Designing a small binder for a DUF2087 domain-containing protein

This site on a DUF2087 domain-containing protein from an unclassified Microbacterium mixes arginines and aspartates with tyrosines, prolines and exposed loop backbone. A binder must cover the nonpolar surfaces while giving partners to the polar groups it takes away from water. All structures and binding outcomes described here come from computation, and none has been measured.

Target sequence: MSSPRPRGPERFLDSDGRIDRYPAQAAGRLAVLRHVAGRAFSPDTVLRERDVNEQLEPDAPNGDVAVLRRYLVDHGLLRRTASGSEHVRTHE

Starting binder, a helical protein of 94 residues: PNYSEMDIAMLNELGPEERREAELINELVESASERFREEYPIDISDEELSYQLEMLVYDIVEDEDAPFTYEDLYKMDENEIVDILVERLEEYLQ

Folding the sequences together gives this model.
């Protein structure tokens, strides 16, 4: 039995804490994305898109904040308002 | 949320090499999950099973002492890879 590496989301982060890659399975992606959302946002906080982008920039692979923000919305961790100009972090 | 549509969208945004790797992982996790469930009556959720199997794929191709590369896996018989993953998973869960 090998001693396993940490099985938390840190496996998918580089030494700077940026996402190195997104896992292929939804379970792995949710773990990584929950980690990011928990770091970046307080629950139920309403943010303008530029504020969301600023909070996400430290985590985004290759600086692609738009993709990271979309993945958070697609996975239910961030909800876009009806106008589309603001986002609200969900509780899940 | 509809994760199958989100999975397809994410795959379409990957470069060809990364997409090929992700598709391999998806296939291996599916096959190894079925094989593991058949052979071991362990109380583990589908979510945890898929998580642990994906991590085991990375163990065998990305760790410092990984025995294979992705190119090796593409050339191997799938059942051979699944055997390795199921064995490692059983050992991990003991």
């Amino acid at each position: 039995m090998s001693s396993p590496r940490p099985r938390g989301p840190e496996r998918f982060l580089d030494s700077d804490g940026r996402i190195d890659r997104y896992p292929a399975q939804a379970a792995g992606r949710l773990a990584v994305l929950r980690h990011v959302a928990g770091r970046a946002f307080s629950p139920d906080t309403v943010l303008r898109e530029r504020d969301v982008n600023e909070q996400l920039e430290p985590d985004a692979p290759n600086g692609d904040v738009a993709v990271l923000r979309r993945y958070l919305v697609d996975h239910g961790l961030l909800r876009r308002t009806a106008s589309g100009s603001e986002h609200v972090r969900t509780h899940e | 949320p509809n994760y199958s549509e989100m999975d397809i969208a994410m795959l379409n945004e990957l470069g060809p090499e990364e997409r090929r790797e992700a598709e391999l992982i998806n296939e291996l996790v599916e096959s190894a999950s079925e094989r593991f469930r058949e052979e071991y009556p362990i109380d583990i959720s589908d979510e945890e099973l898929s998580y642990q199997l994906e991590m085991l794929v990375y163990d065998i191709v990305e760790d410092e002492d990984a025995p294979f590369t992705y190119e090796d896996l593409y050339k191997m018989d799938e059942n051979e890879i699944v055997d390795i993953l199921v064995e490692r998973l059983e050992e991990y869960l003991q």

Residues belong to the binder unless marked as the target's. Initially, M6 and M10 of helix 1 lie against the target, with M10 touching its Y22, R29 and Y71. On helix 3, Y51, E54, M55 and Y58 cover the region around target F12 and A24, while D59, E62 and the following D63 pair with target arginines. This design is the current lead until a candidate surpasses it.

With M6A+M10V+V61A, predicted affinity decreases. A6 leaves target D74 and H75 for target Y71, V10 no longer reaches target R29, and E13 loses its bonds to target R70 and Y71. Position 61 makes no steady contact in either form. Shortening both methionines probably leaves helix 1 covering the surface less well.

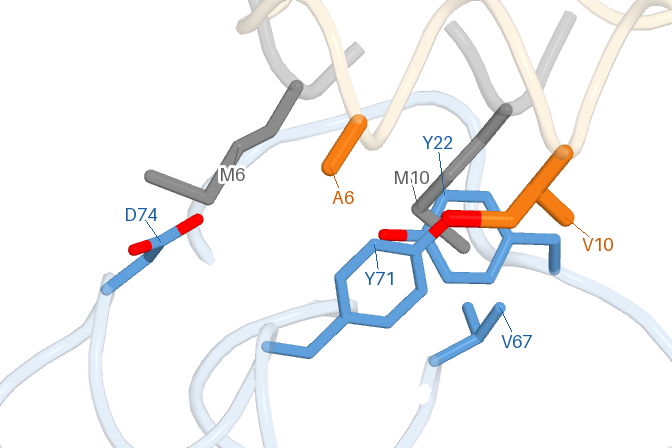
M10V and M6A near target Y22, V67, Y71 and D74, with old side chains gray, new ones orange and target residues blue. Dashes in these pictures mark polar contacts in a single prediction; the text counts only contacts that most of the models share.

M10F+L14F is expected to enhance affinity. The binder shifts, and F10 keeps target Y22 and Y71 while trading target R29 for I19 and P61. In the loop after helix 1, L14 had no steady contact, but F14 rests against target I19, D20, R21, Y22 and P61. Broad, flat rings plausibly suit this patch of tyrosine, proline and isoleucine. Both mutations enter the current lead.

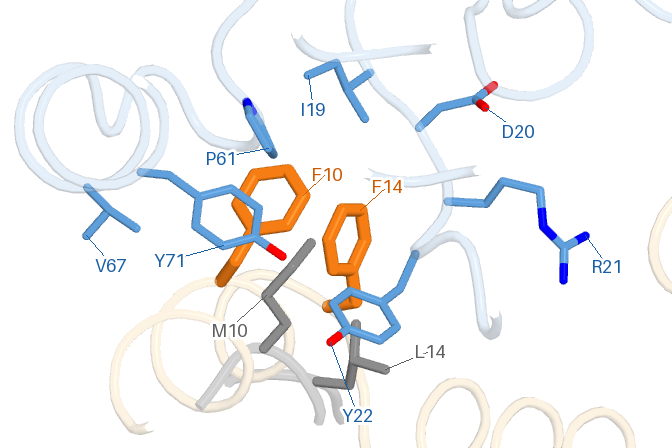
M10F and L14F with target I19, D20, R21, Y22, P61 and Y71.

For F10W+Y51F+E62K, the modelled interface deteriorates. W10 keeps the contacts of F10 and adds target R29 and L33. However, F51 lacks the hydroxyl that bonded to the backbone of target R7 and G8, and K62 replaces a salt bridge to target R21 with a like charge. These polar losses may outweigh any extra packing.

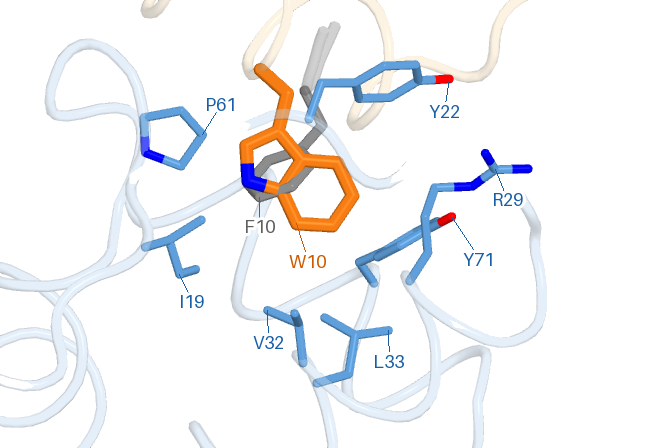
F10W among target I19, Y22, R29, L33, P61 and Y71.

L11V+Y51V+E62A+D63E brings a large predicted loss. V11 comes away from target Y22. V51 retains only target A27, giving up both the backbone hydrogen bonds and most of the tyrosine's packing. A62 and E63 make none of the former salt bridges to target R5, R11 and R21. The binder shifts, perhaps because several anchors go at once.

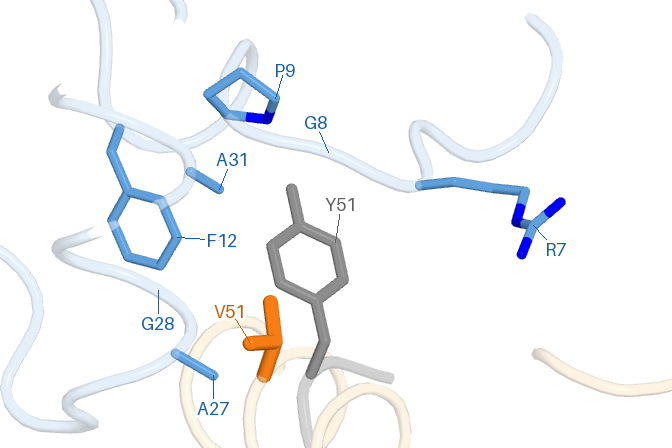
Y51V near target R7, G8, A27 and G28.

S50Q+Y58E+Y92Q is predicted to impair binding severely. Y58 lay against target R11, F12 and R21, whereas E58 touches target F12 and forms a salt bridge with target R21. Q50 and Q92 only graze their former partners, target Q25 and R7. The new charge pair apparently cannot make up for the packing lost across these positions.

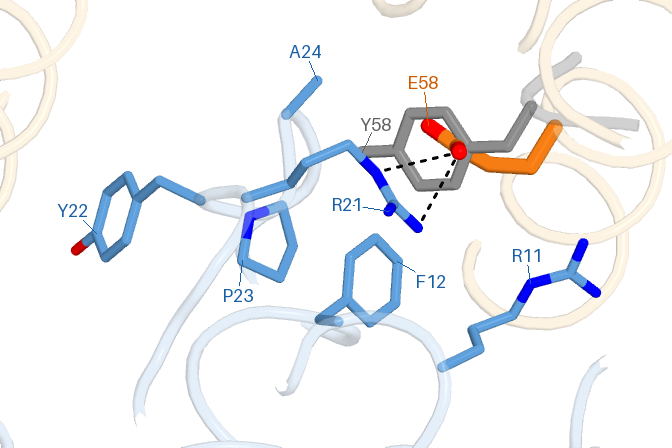
Y58E beside target R11, F12 and R21.

Predicted affinity decreases sharply with D7S+E13L+D59W. D7 held target Y22, R29 and Y71 through polar bonds, and S7 holds none of them. L13 exchanges hydrogen bonds with target N62 for packing on target Y22, V67 and Y71, while F10 loses target I19 and P61. W59 abandons salt bridges to target R7 and R11. Removing two well-paired aspartates is a likely cost.

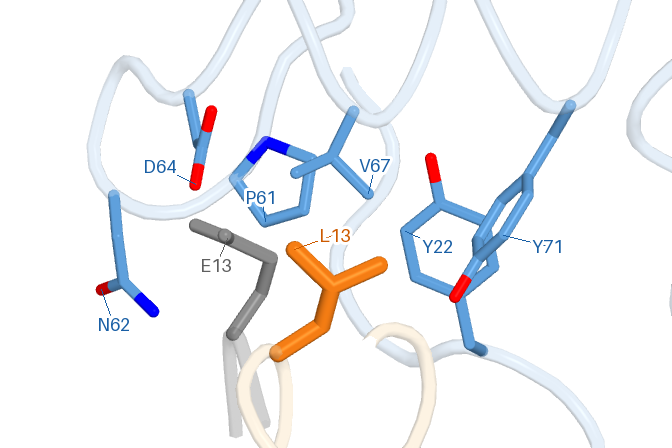
E13L with target Y22, P61, N62, D64, V67 and Y71.

Y3W+E13S+V61A gives a predicted gain. Near the binder's N-terminus, W3 stays on target Y22, leaves target R29 and hydrogen-bonds to the backbone of target A24. E13 sat close to the like-charged target D64, whereas S13 hydrogen-bonds to it, plausibly turning repulsion into attraction. A61 again has no steady contact. All three mutations are carried forward, although their separate contributions are unknown.

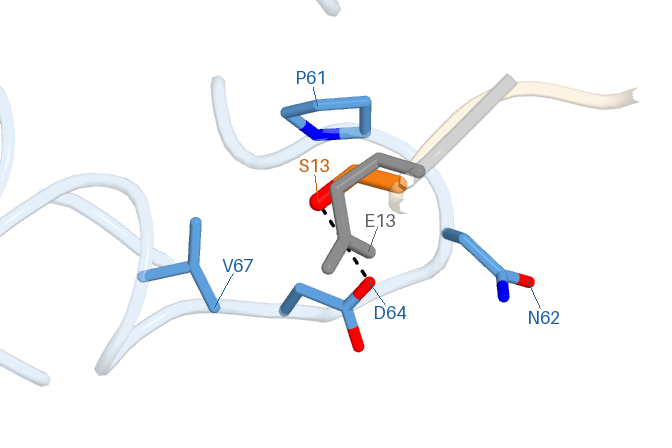
E13S beside target P61, N62, D64 and V67.

I8V+F10D+E54R+E62D is expected to reduce affinity greatly. No reliable pose emerges, so only the old contacts can guide us. D10 would put a charge into the nonpolar patch, and R54 would remove a glutamate that bonds to the backbone of target A24 and Q25. The shorter D62 might also fall short of target R11 and R21. I8 was only marginally in contact.

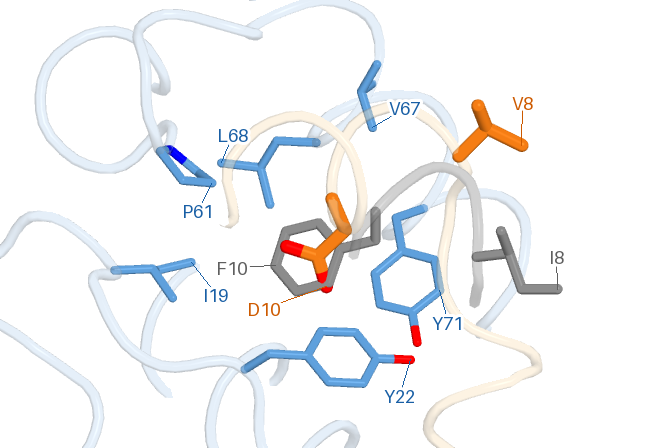
F10D and I8V, overlaid on the earlier pose, near target I19, Y22, P61, V67 and Y71.

The modelled interface deteriorates markedly with F14L+R20K+L53I. L14 keeps target Y22 and P61 but loses target I19, D20 and R21, and W3 also lets go of target Y22 and A24. Positions 20 and 53 have no steady contact before or after, which makes the lost ring the likeliest cause.

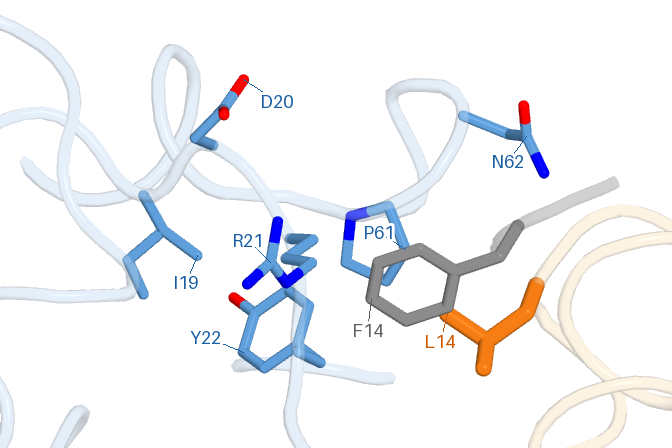
F14L with target I19, D20, R21, Y22 and P61.

W3F+L11F leaves predicted affinity essentially unchanged. F3 exchanges the tryptophan's contacts with target Y22 and A24 for packing on target R29, and F11 touches target Y22 just as leucine did. These positions seem to allow some variety among bulky side chains. The current lead keeps W3 and L11.

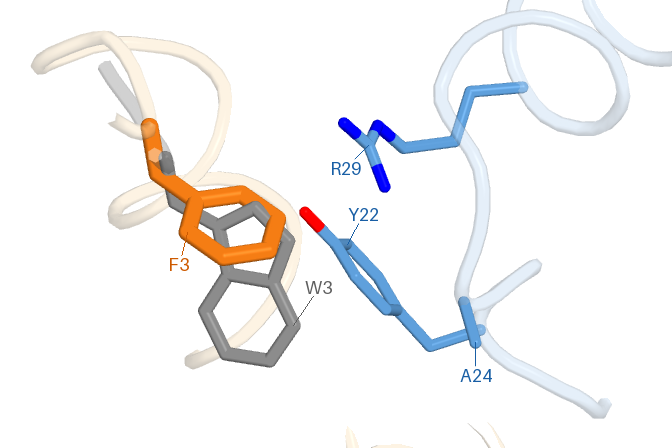
W3F near target Y22, A24 and R29.

F10Y+E18D+S50R produces a large predicted loss. The complex cannot be placed with confidence. Y10 would add a hydroxyl to a ring surrounded by target I19, Y22, P61, V67 and Y71. The shorter D18 might miss the backbone of target Y22, which E18 bonded, and R50 would bring bulk and charge beside target Q25. Any of these could be responsible.

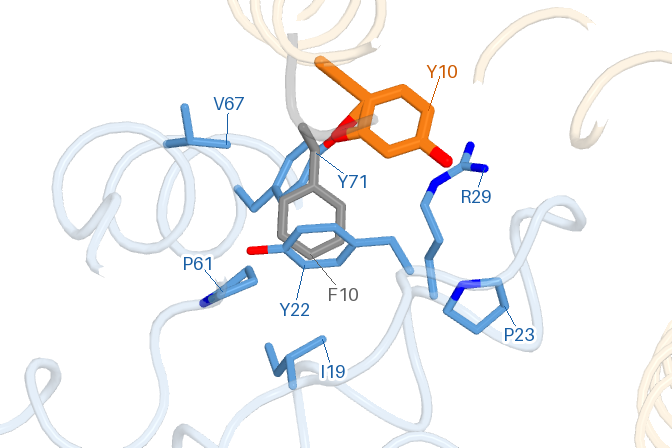
F10Y among target I19, Y22, P61, V67 and Y71.

N26L+D59W is predicted to impair binding strongly, and it too yields no trustworthy pose. Leucine cannot make the hydrogen bond from N26 on helix 2 to target Q25, and tryptophan cannot replace the salt bridges from D59 to target R7 and R11. Both candidates containing D59W fare badly, suggesting that the charge matters, though neither tests it alone.

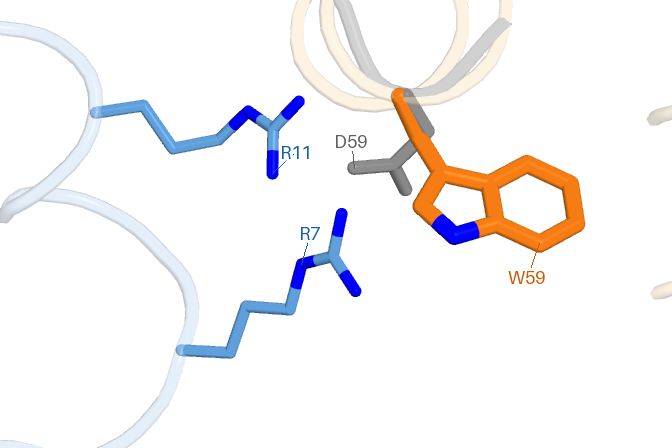
D59W, overlaid on the earlier pose, beside target R7 and R11.

With W3F+M6K+F14L, predicted affinity decreases steeply. F3 packs on target Y22, A24 and R29, and K6 gains a salt bridge to target D74 while leaving target R70 and Y71. L14 keeps most of the ring's neighbors but loses target R21, and S13 loses its bond to target D64. F14L is again a suspect, although these modest contact changes hardly explain so large a drop.

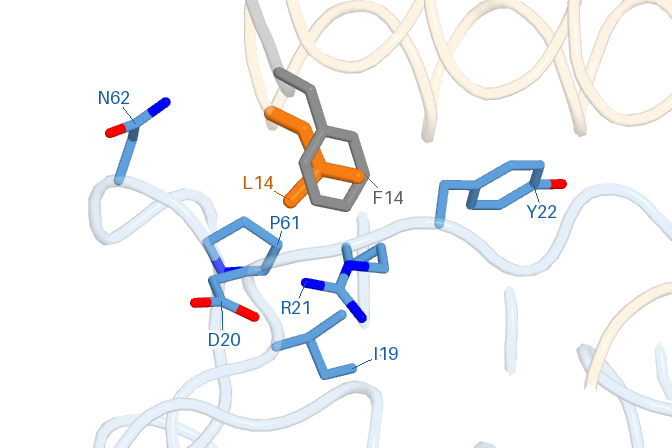
F14L near target I19, D20, R21, Y22, P61 and N62.

M6R+S13D+F14L is expected to reduce affinity substantially. R6 touches target D74 and H75 but lies near the positive target R29. D13 leaves target P61 and D64 for target R70 and Y71, and L14 has no steady contact. This resembles the starting arrangement, suggesting that F14 helps hold this end of helix 1 against the target's loops.

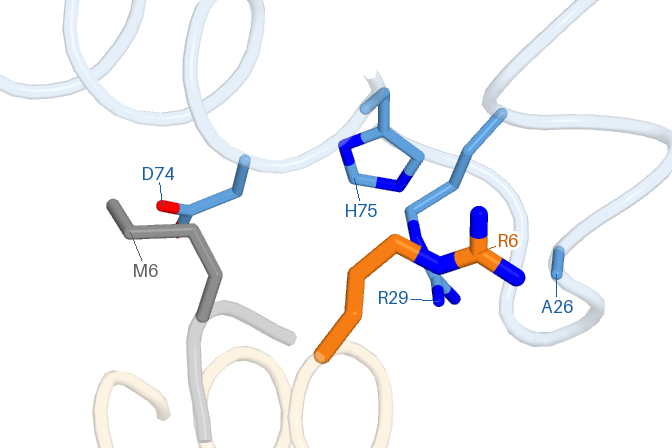
M6R with target A26, R29, D74 and H75.

For A9K+F14L, the modelled interface deteriorates greatly. A9 only brushed target V67, whereas K9 packs on it and forms a salt bridge with target D64. Yet L14 again loses all steady contact, and W3 and D7 lose hydrogen bonds to target A24 and Y22. The added charge pair apparently cannot compensate for the missing ring.

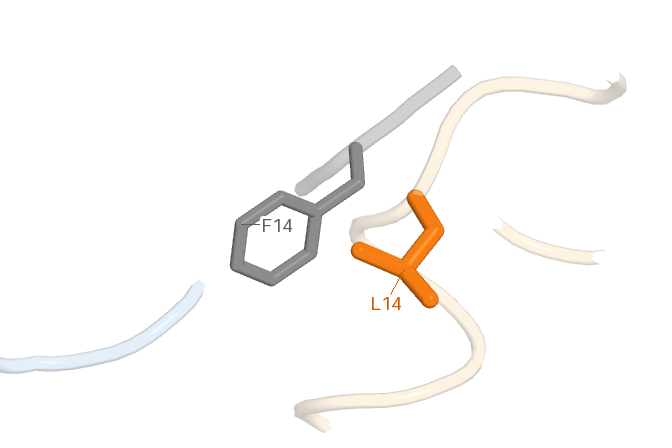
F14L, with no target residue near enough to be drawn.

M6R+A9R+Y40I+L56D is predicted to improve binding. Here, with F14 present, R6 forms a salt bridge to target D74. L56 on helix 3 had no steady contact, but D56 pairs with target R7. R9 only brushes target V67, and I40 has no steady contact. The two new salt bridges are the probable benefit, and R6 evidently depends on its context. All four mutations join the current lead.

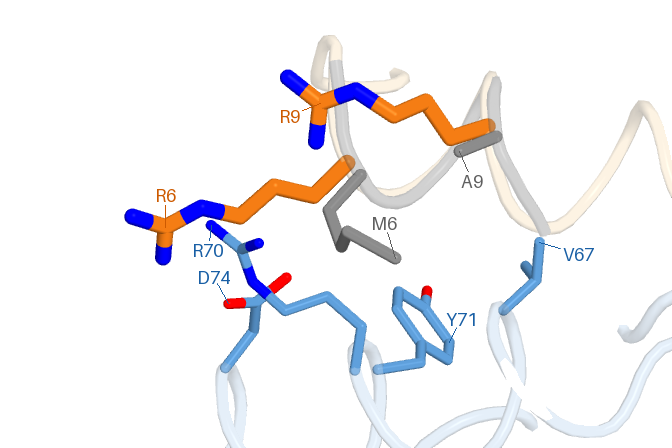
M6R and A9R near target V67, R70, Y71 and D74.

F10N+E18Q+D63W leads to a large predicted loss. N10 hydrogen-bonds to target Y22 but gives up the ring's packing on target I19, P61, V67 and Y71. Q18 gains contacts with target D20 and R21, and W63 reaches target R11. These additions seem a poor exchange for filling the nonpolar patch.

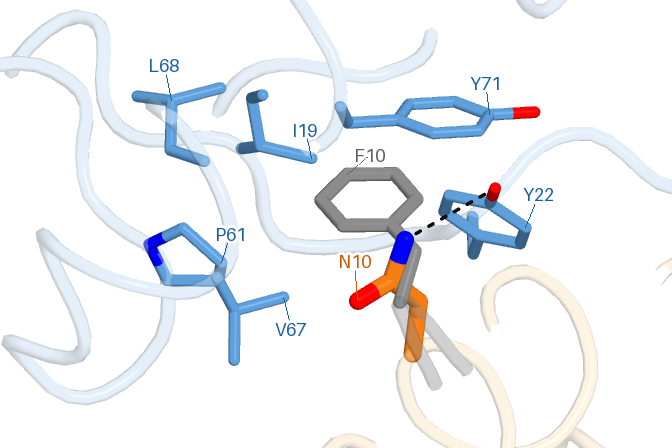
F10N with target I19, Y22, P61, V67 and Y71.

The best design overall carries Y3W+M6R+A9R+M10F+E13S+L14F+Y40I+L56D+V61A. Its predicted binding is far better than that of the starting binder, and its interface is modelled with confidence.

Final binder: PNWSERDIRFLNSFGPEERREAELINELVESASERFREEIPIDISDEELSYQLEMDVYDIAEDEDAPFTYEDLYKMDENEIVDILVERLEEYLQ

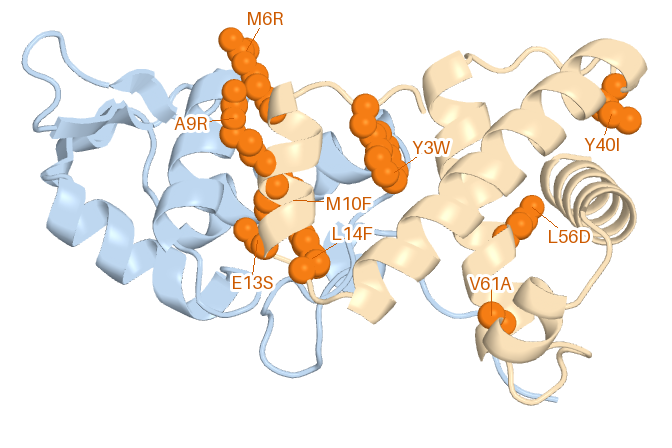
The final complex, with the target pale blue, the binder pale orange and side chains that differ from the start as orange spheres.

The predictions favor phenylalanines at binder positions 10 and 14, covering the patch around target I19, Y22 and P61. Around them they favor an aromatic residue at 3, D7 paired with target R29, a small hydrogen-bonding residue at 13 beside target D64, and R6 facing target D74. On helix 3, they favor Y51 and E54 for bonding to the target's backbone, Y58 for packing near target F12, and acidic residues at 56, 59 and 62 for target R5, R7, R11 and R21.

The predictions disfavor leucine at 14, small or polar residues at 10, and removing or reversing the negative charges that face the target's arginines. Because every candidate combines mutations, these preferences are inferred from patterns, one of which is that a new salt bridge does not appear to make up for lost aromatic packing.